# Minibinder design against a death-on-curing family toxin

The target is a type II toxin-antitoxin system death-on-curing family toxin from Alphaproteobacteria, possibly a single domain: MPTSRRHYRVTVADALKAHAQAREFGGRPGLRDAGLLESALGRPYVGYYHSIAAKGAALVESLIGNHAFIDANKRVGTLLLIQLIERSNWTLPASDDELGDMILAVARGDWRYDDLVPWLAARIRRP

The starting binder has 63 residues: SREKVEKKAEKLTKDDPELAELYKEAKSMKSFTEANHFLTQSKHPKAIILMYIMYEFFFPGID

Here is the predicted structure of the unmutated complex.
Amino acid sequence: MPTSRRHYRVTVADALKAHAQAREFGGRPGLRDAGLLESALGRPYVGYYHSIAAKGAALVESLIGNHAFIDANKRVGTLLLIQLIERSNWTLPASDDELGDMILAVARGDWRYDDLVPWLAARIRRP
Amino acid sequence: SREKVEKKAEKLTKDDPELAELYKEAKSMKSFTEANHFLTQSKHPKAIILMYIMYEFFFPGID
């Protein structure tokens, strides 16, 4: 069954741990809205997003864009995207320039789900 | 900020030589995603914390 060998489900605990570590390098503390965090983490699994690239796009767009934390939303979004991909037995080979540009484009609202899917699909590989 | 990363990594690894070696090797990688993939191969229980630290090493200033 496809779902039994499926994609890792990123948890609230994963997000809070990543945020706590990111905060040690700066930024204000605080989860502004737990509902926005839960919404971002749940989005990939509502039954619409089937590929790892589609789930990754949904996850990172919502984590960065929903602003569930006061600060460090880009860091958490990026860390959890990579965690989703790697724990699902995929990898994301990308240069730092490519990845950094993608992160910033999402944060500016210049890139949305439809931009992210092909970017991820072109790069995501089996290990 | 590089100093902040090294200070936190030193605190994390001071009593764990295996984790210290993982950190040294991750720093030698050419990109964040390569370092992260390398750390994912490790069975060390604290490798995930190093993955979070490597973000700051490769992307200083992207919050």

The target site is largely helical. Its Ala18, Phe25, Leu79, Ile82 and Leu99 offer nonpolar surface among polar residues such as Gln21, Glu24, Arg75, Glu86 and Asp96, and a loop spans Thr91 to Ala94. The binder meets it mainly through helices 1, 3 and 4 and its C-terminal loop.

All structures and binding effects here, however plausible, are computed rather than measured. Each variant makes swaps in the template, the best binder so far, and is compared with it.

## 1. N36V/Y52F

Binder Asn36, in helix 3, rests on target Ile82. Tyr52, in helix 4, touches target Lys17, Ala18, Gln21 and Leu79 and hydrogen-bonds to Gln83.

The modelled interface improves, and this variant becomes the template. Val36 adds target Leu79, while Phe52 gives up Lys17 and Gln83 but reaches Ala22, Phe25 and Arg75. Binder Thr40 now bonds to Gln83. Both swaps remove polar groups, which probably suits this nonpolar patch, though their contributions cannot be separated.

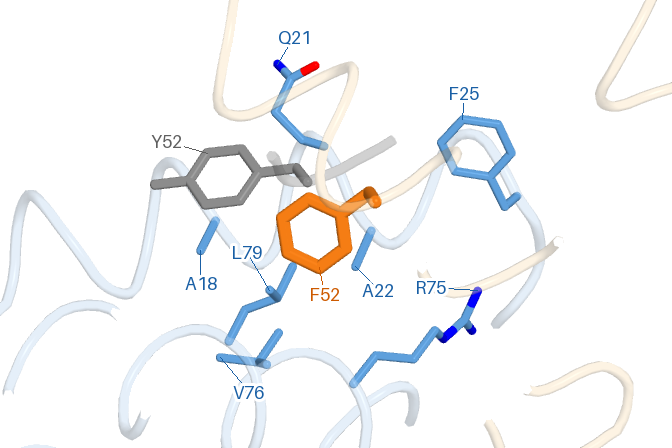
Y52F, old side chain gray and new orange, with target residues including Ala22, Phe25 and Leu79 in blue. Throughout, dashed lines are the polar contacts of just the one model drawn; the text goes by what most predictions agree on, which may be fewer bonds.

## 2. T40S/I49A/Y55M

Binder Thr40 hydrogen-bonds to target Gln83. In helix 4, Ile49 touches target Gln21, and Tyr55 lies against Arg75 and Thr78.

The result is a predicted loss. Ser40 trades its bond for contact with target Glu86, Ala49 only grazes Gln21, and Met55 adds Leu79. The missing bond or aromatic ring may outweigh that extra contact.

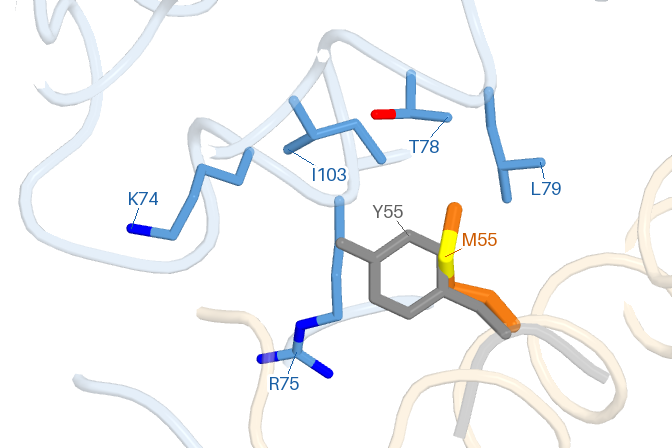
Y55M with target Arg75, Thr78 and Leu79.

## 3. T33V/Y55M/E56A

Binder Thr33, in helix 3, hydrogen-bonds to the target backbone at Leu92 and Ala94. Tyr55 touches target Arg75 and Thr78, while Glu56 touches Phe25 and forms a salt bridge with Arg75.

This variant underperforms in silico. Val33 resembles threonine in shape but lacks the hydroxyl, and only brushes the loop. Ala56 keeps Phe25 without the salt bridge, and Met55 again adds Leu79. The lost polar pairings are a likely cost.

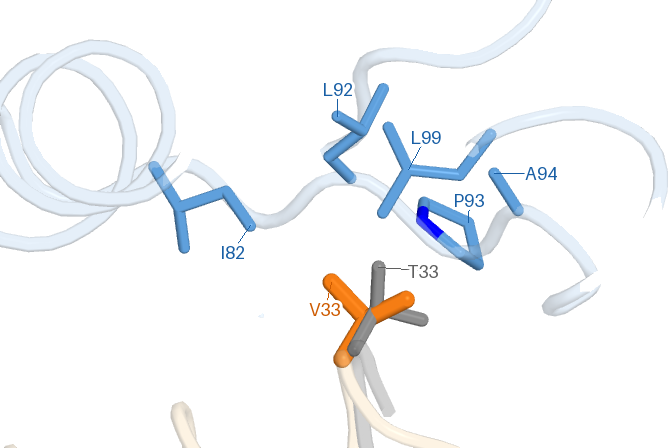
T33V with target Leu92, Pro93 and Ala94.

## 4. H37Y/I49V/D63L

Binder His37, in helix 3, hydrogen-bonds to target Glu86 and touches Thr91. Ile49 meets target Gln21, and the terminal Asp63 skims Ala72 through Arg75.

The predicted loss is large. Tyr37 keeps both neighbors without the bond, Val49 retains Gln21, and Leu63 just grazes Lys74. Losing the histidine bond may matter, as may removing an acidic side chain near target Lys74 and Arg75.

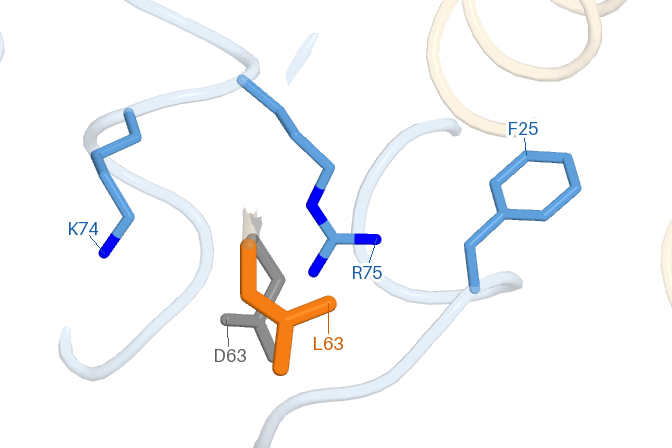
D63L with target Phe25, Lys74 and Arg75.

## 5. F32G/Y55W

Binder Phe32, in helix 3, sits against target Leu79, Ile82 and Leu99, with a backbone hydrogen bond to Asp96. Tyr55 touches target Arg75 and Thr78.

The modelled interface deteriorates sharply, and no reliable binding arrangement emerges. Glycine presumably leaves the hydrophobic patch unfilled and loosens the helix, while tryptophan may be too bulky.

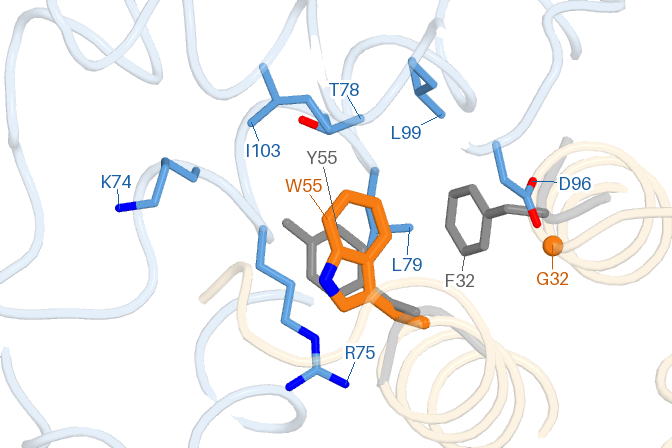
Y55W and F32G with target Arg75, Thr78, Leu79 and Leu99.

## 6. K30E/I49V/I53D

Binder Lys30, in a loop, has only marginal contact with target Asp96. In helix 4, Ile49 touches target Gln21 and Ile53 touches Phe25.

Predicted binding is essentially unchanged, and the template stays. Glu30 remains marginal, Val49 makes a backbone hydrogen bond with Gln21, and Asp53 still meets Phe25. These positions seem tolerant, which makes I49V an unlikely main cause of the loss in variant 4.

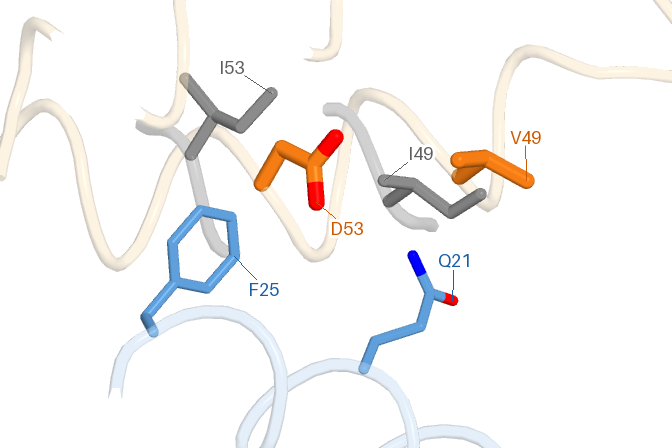
I49V and I53D with target Gln21 and Phe25.

## 7. F32Q/F52I

Binder Phe32 covers target Leu79, Ile82 and Leu99. Phe52 contacts target Ala18, Gln21, Ala22, Phe25, Arg75 and Leu79.

The pair is computed to be strongly unfavorable, and the model cannot place the binder with confidence. Glutamine is polar and isoleucine lacks a ring's broad face, so both hydrophobic patches may be poorly filled.

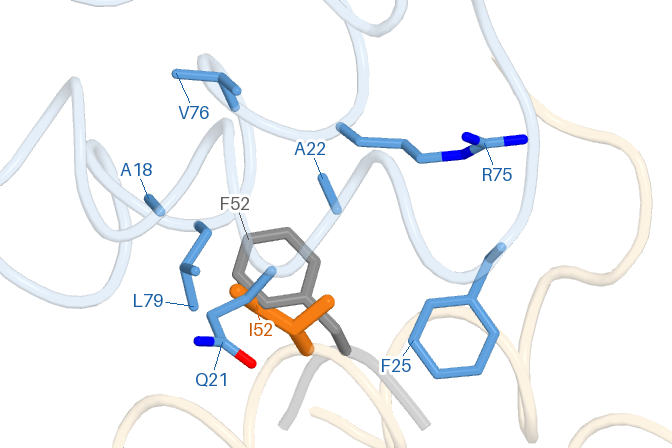
F52I with target Ala18, Ala22, Phe25 and Leu79.

## 8. F32H/I49F

Binder Phe32 again starts against target Leu79, Ile82 and Leu99, and Ile49 against Gln21.

This variant underperforms badly in silico. His32 preserves the backbone bond to target Asp96 but loses the hydrophobic packing, while Phe49 still touches Gln21. A ring alone seems insufficient at 32: it probably needs to be nonpolar.

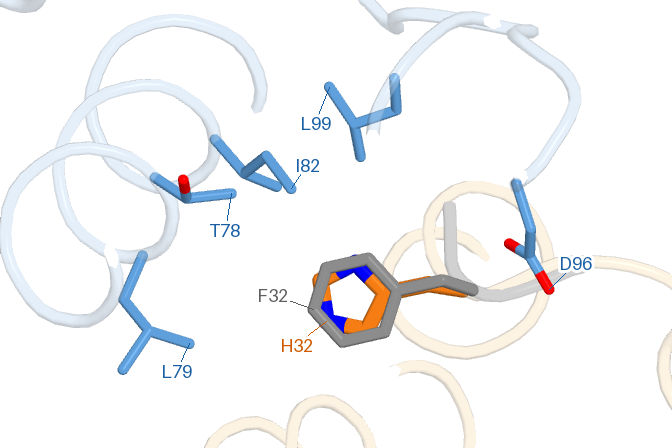
F32H with target Leu79, Ile82, Asp96 and Leu99.

## 9. S31H/H37L

Binder Ser31, in the loop before helix 3, lightly touches target Ala94 and Asp96. His37 bonds to target Glu86 and contacts Thr91.

A large predicted loss follows. His31 meets target Ser95. Leu37 loses Thr91 and stays against Glu86, now with a backbone hydrogen bond. As in variant 4, histidine's side-chain bond to the carboxylate is gone, a plausible shared cause.

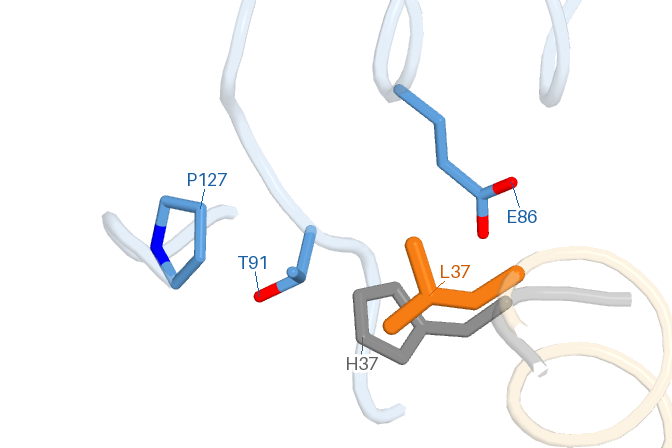
H37L with target Glu86, Thr91 and Pro127.

## 10. S31I/M51Y

Binder Ser31 skims target Ala94 and Asp96. Met51, in helix 4, lies against target Leu79 and Gln83.

The modelled interface deteriorates. Ile31 stays peripheral, and Tyr51 keeps Leu79 but loses Gln83, as does the hydrogen bond from binder Thr40. A rigid ring may fit here less well than flexible methionine.

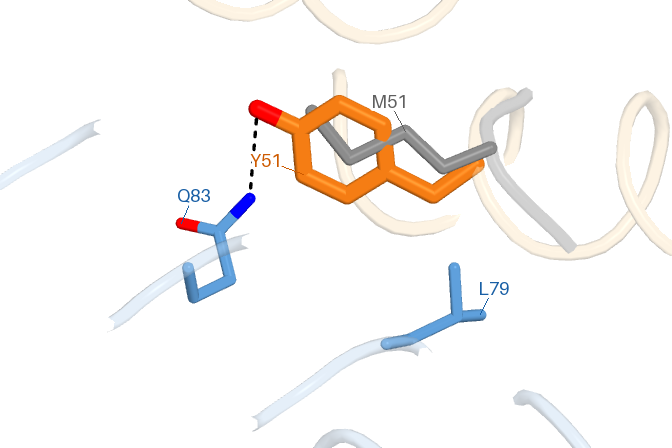
M51Y with target Leu79 and Gln83.

## 11. K8R/S31T/I49A

Binder Lys8, in helix 1, touches target Glu24 and Phe25, forming both a salt bridge and a hydrogen bond to the backbone of Glu24. Ser31 skims target Ala94 and Asp96, and Ile49 meets Gln21.

This variant outperforms the template in silico and replaces it. Arg8 keeps the packing and backbone bond but not the salt bridge. Thr31 and Ala49 touch what their predecessors did. The contacts do not explain the predicted gain, and no swap can be credited alone.

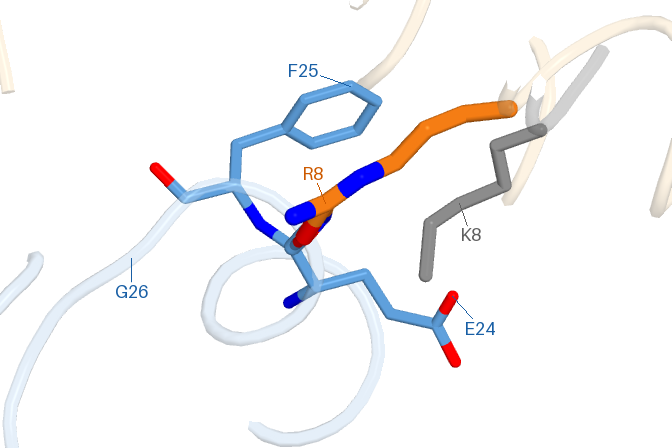
K8R with target Glu24, Phe25 and Gly26.

## 12. A49Q/Y55D/F59Y

Binder Ala49 touches target Gln21, and Tyr55 now covers Arg75, Thr78 and Leu79. Phe59, in the C-terminal loop, rests on target Asp96, Leu99 and Gly100.

The swaps are computed to be highly unfavorable, leaving the binder's placement uncertain. Aspartate replaces a broad ring with a charge near target Leu79, and Tyr59 adds a hydroxyl near Leu99. Either could disrupt nonpolar packing.

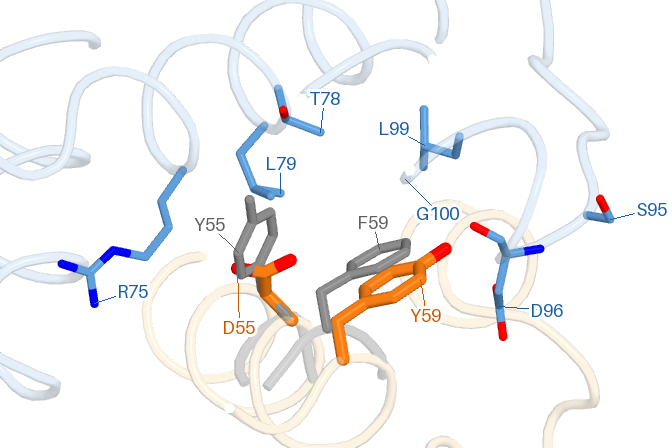
Y55D and F59Y, laid onto the template's pose, with target Arg75, Leu79, Asp96 and Leu99.

## 13. T40V/A49F/E56Q

Binder Thr40 bonds to target Gln83, Ala49 touches Gln21, and Glu56 pairs with Arg75 while touching Phe25.

The model predicts a loss. Val40 meets target Glu86 instead, Phe49 keeps Gln21, and Gln56 keeps only Phe25. The swaps at 40 and 56 preserve shape while removing a hydroxyl and a charge, suggesting that at least one of those groups matters.

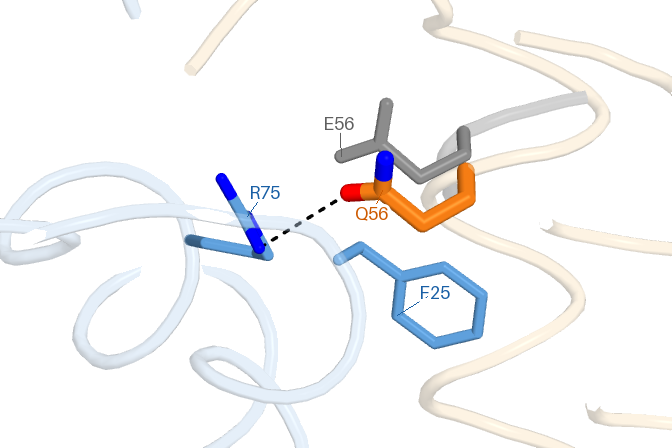
E56Q with target Phe25 and Arg75.

## 14. R8K/A49I/F52Y

Binder Arg8 touches target Glu24 and Phe25, bonding to the Glu24 backbone, and Ala49 meets Gln21. Phe52 now contacts target Ala18, Gln21, Ala22, Arg75, Val76 and Leu79.

Restoring these starting residues is computed to be unfavorable. Lys8 exchanges the backbone bond for a salt bridge, and Ile49 only brushes Gln21. Tyr52 reaches target Lys17 but leaves Ala22, Arg75 and Val76, perhaps because its hydroxyl cannot be accommodated there.

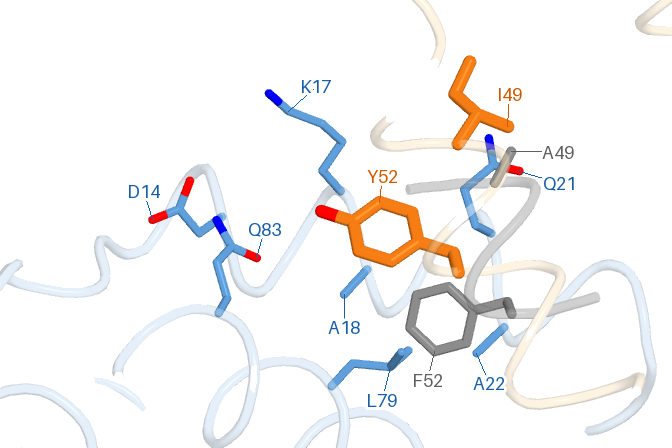
F52Y and A49I with target Lys17, Ala18, Gln21 and Leu79.

## 15. K30R/A49S/F52Y

Binder Lys30 grazes target Asp96 and Ala49 touches Gln21. Phe52 occupies the patch around target Ala22, Val76 and Leu79.

The variant underperforms in silico. Arg30 remains marginal, and Ser49 has no persistent contact. Tyr52 shifts as in variant 14, and binder Phe32 and Val36 again lose some packing. The repetition points toward tyrosine as a cause, without isolating it.

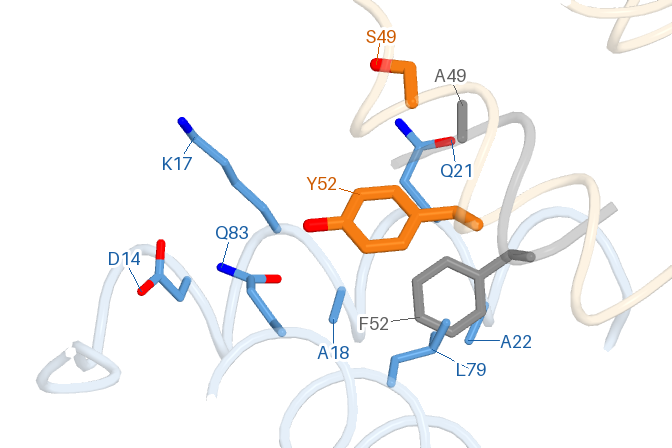
F52Y and A49S with target Lys17, Ala18, Gln21 and Leu79.

## 16. T33L/I53K/E56N

Binder Thr33 bonds to the target backbone at Leu92 and Ala94. Ile53 and Glu56 touch target Phe25, and Glu56 also pairs with Arg75.

The modelled interface deteriorates markedly. Leu33 packs against target Ile82, Leu92, Ala94 and Leu99 without the hydrogen bonds. Lys53 gains a salt bridge to Glu24, while Asn56 loses the one to Arg75. The new contacts apparently cannot replace the original polar pairings.

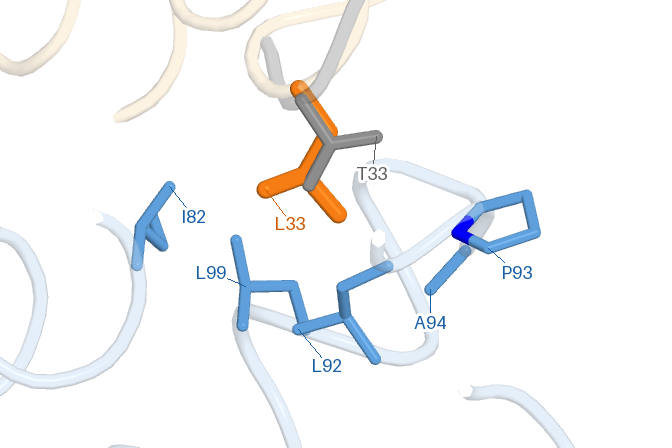
T33L with target Ile82, Leu92, Ala94 and Leu99.

## 17. R8Q/H37F/E56G

Binder Arg8 bonds to the backbone of target Glu24 and touches Phe25. His37 bonds to target Glu86 beside Thr91, and Glu56 engages Arg75 and Phe25.

The outcome is a predicted loss. Gln8 retains only Phe25, Phe37 touches Glu86 without bonding, and Gly56 has no lasting contact. Each swap removes a polar interaction, so the cost may be shared.

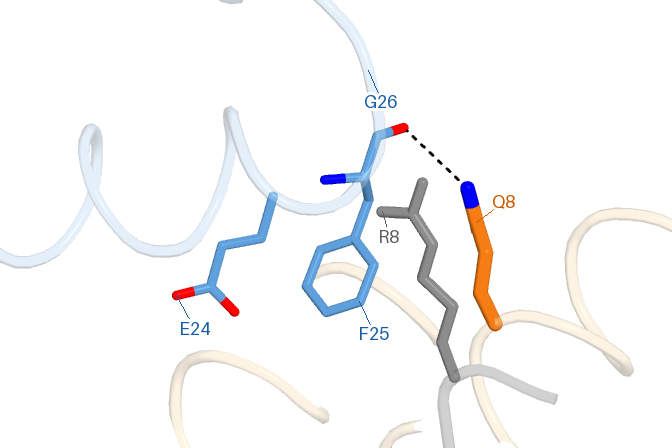
R8Q with target Glu24, Phe25 and Gly26.

## What the target wants

The best design is variant 11, which carries K8R/S31T/N36V/I49A/Y52F and outperforms the start in silico, with a confidently modelled interface: SREKVEKRAEKLTKDDPELAELYKEAKSMKTFTEAVHFLTQSKHPKAIALMFIMYEFFFPGID

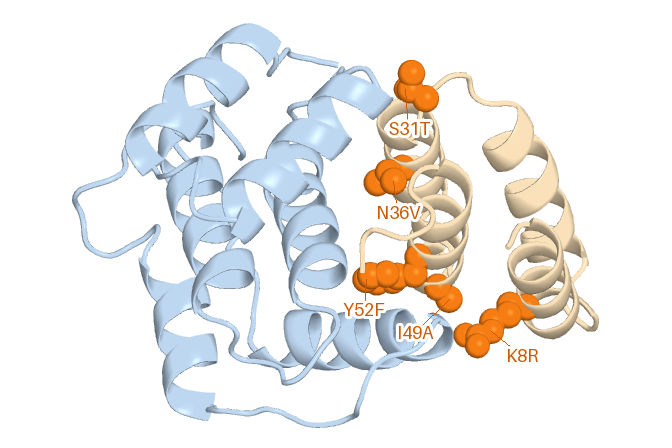
The final complex, with the target pale blue, the binder pale orange and side chains that differ from the start as orange spheres.

The predictions favor a hydrophobic core around target Leu79. Binder Phe32 and Val36 cover it along with Ile82, Phe52 extends toward Ala22 and Val76, and Tyr55 lies across Arg75 and Thr78. Flexible Met51 and aromatic Phe59, the latter against target Leu99, add to this surface.

Around that core, they favor specific polar partners: binder Thr33 for the target's Leu92 and Ala94 backbone, His37 for Glu86, Thr40 for Gln83, Glu56 for Arg75, and Arg8 for the Glu24 backbone. Binder positions 30, 49 and 53 look more forgiving, and small residues suffice at 31 and 49.

The predictions argue against glycine or polar residues at binder position 32, a hydroxyl on the ring at 52, and replacing Tyr55. They also discourage trading the hydrogen bonds at 33, 37 and 40 for nonpolar contact, or neutralizing 56. Since every variant combines swaps, these preferences are inferences, firmest where different variants agree.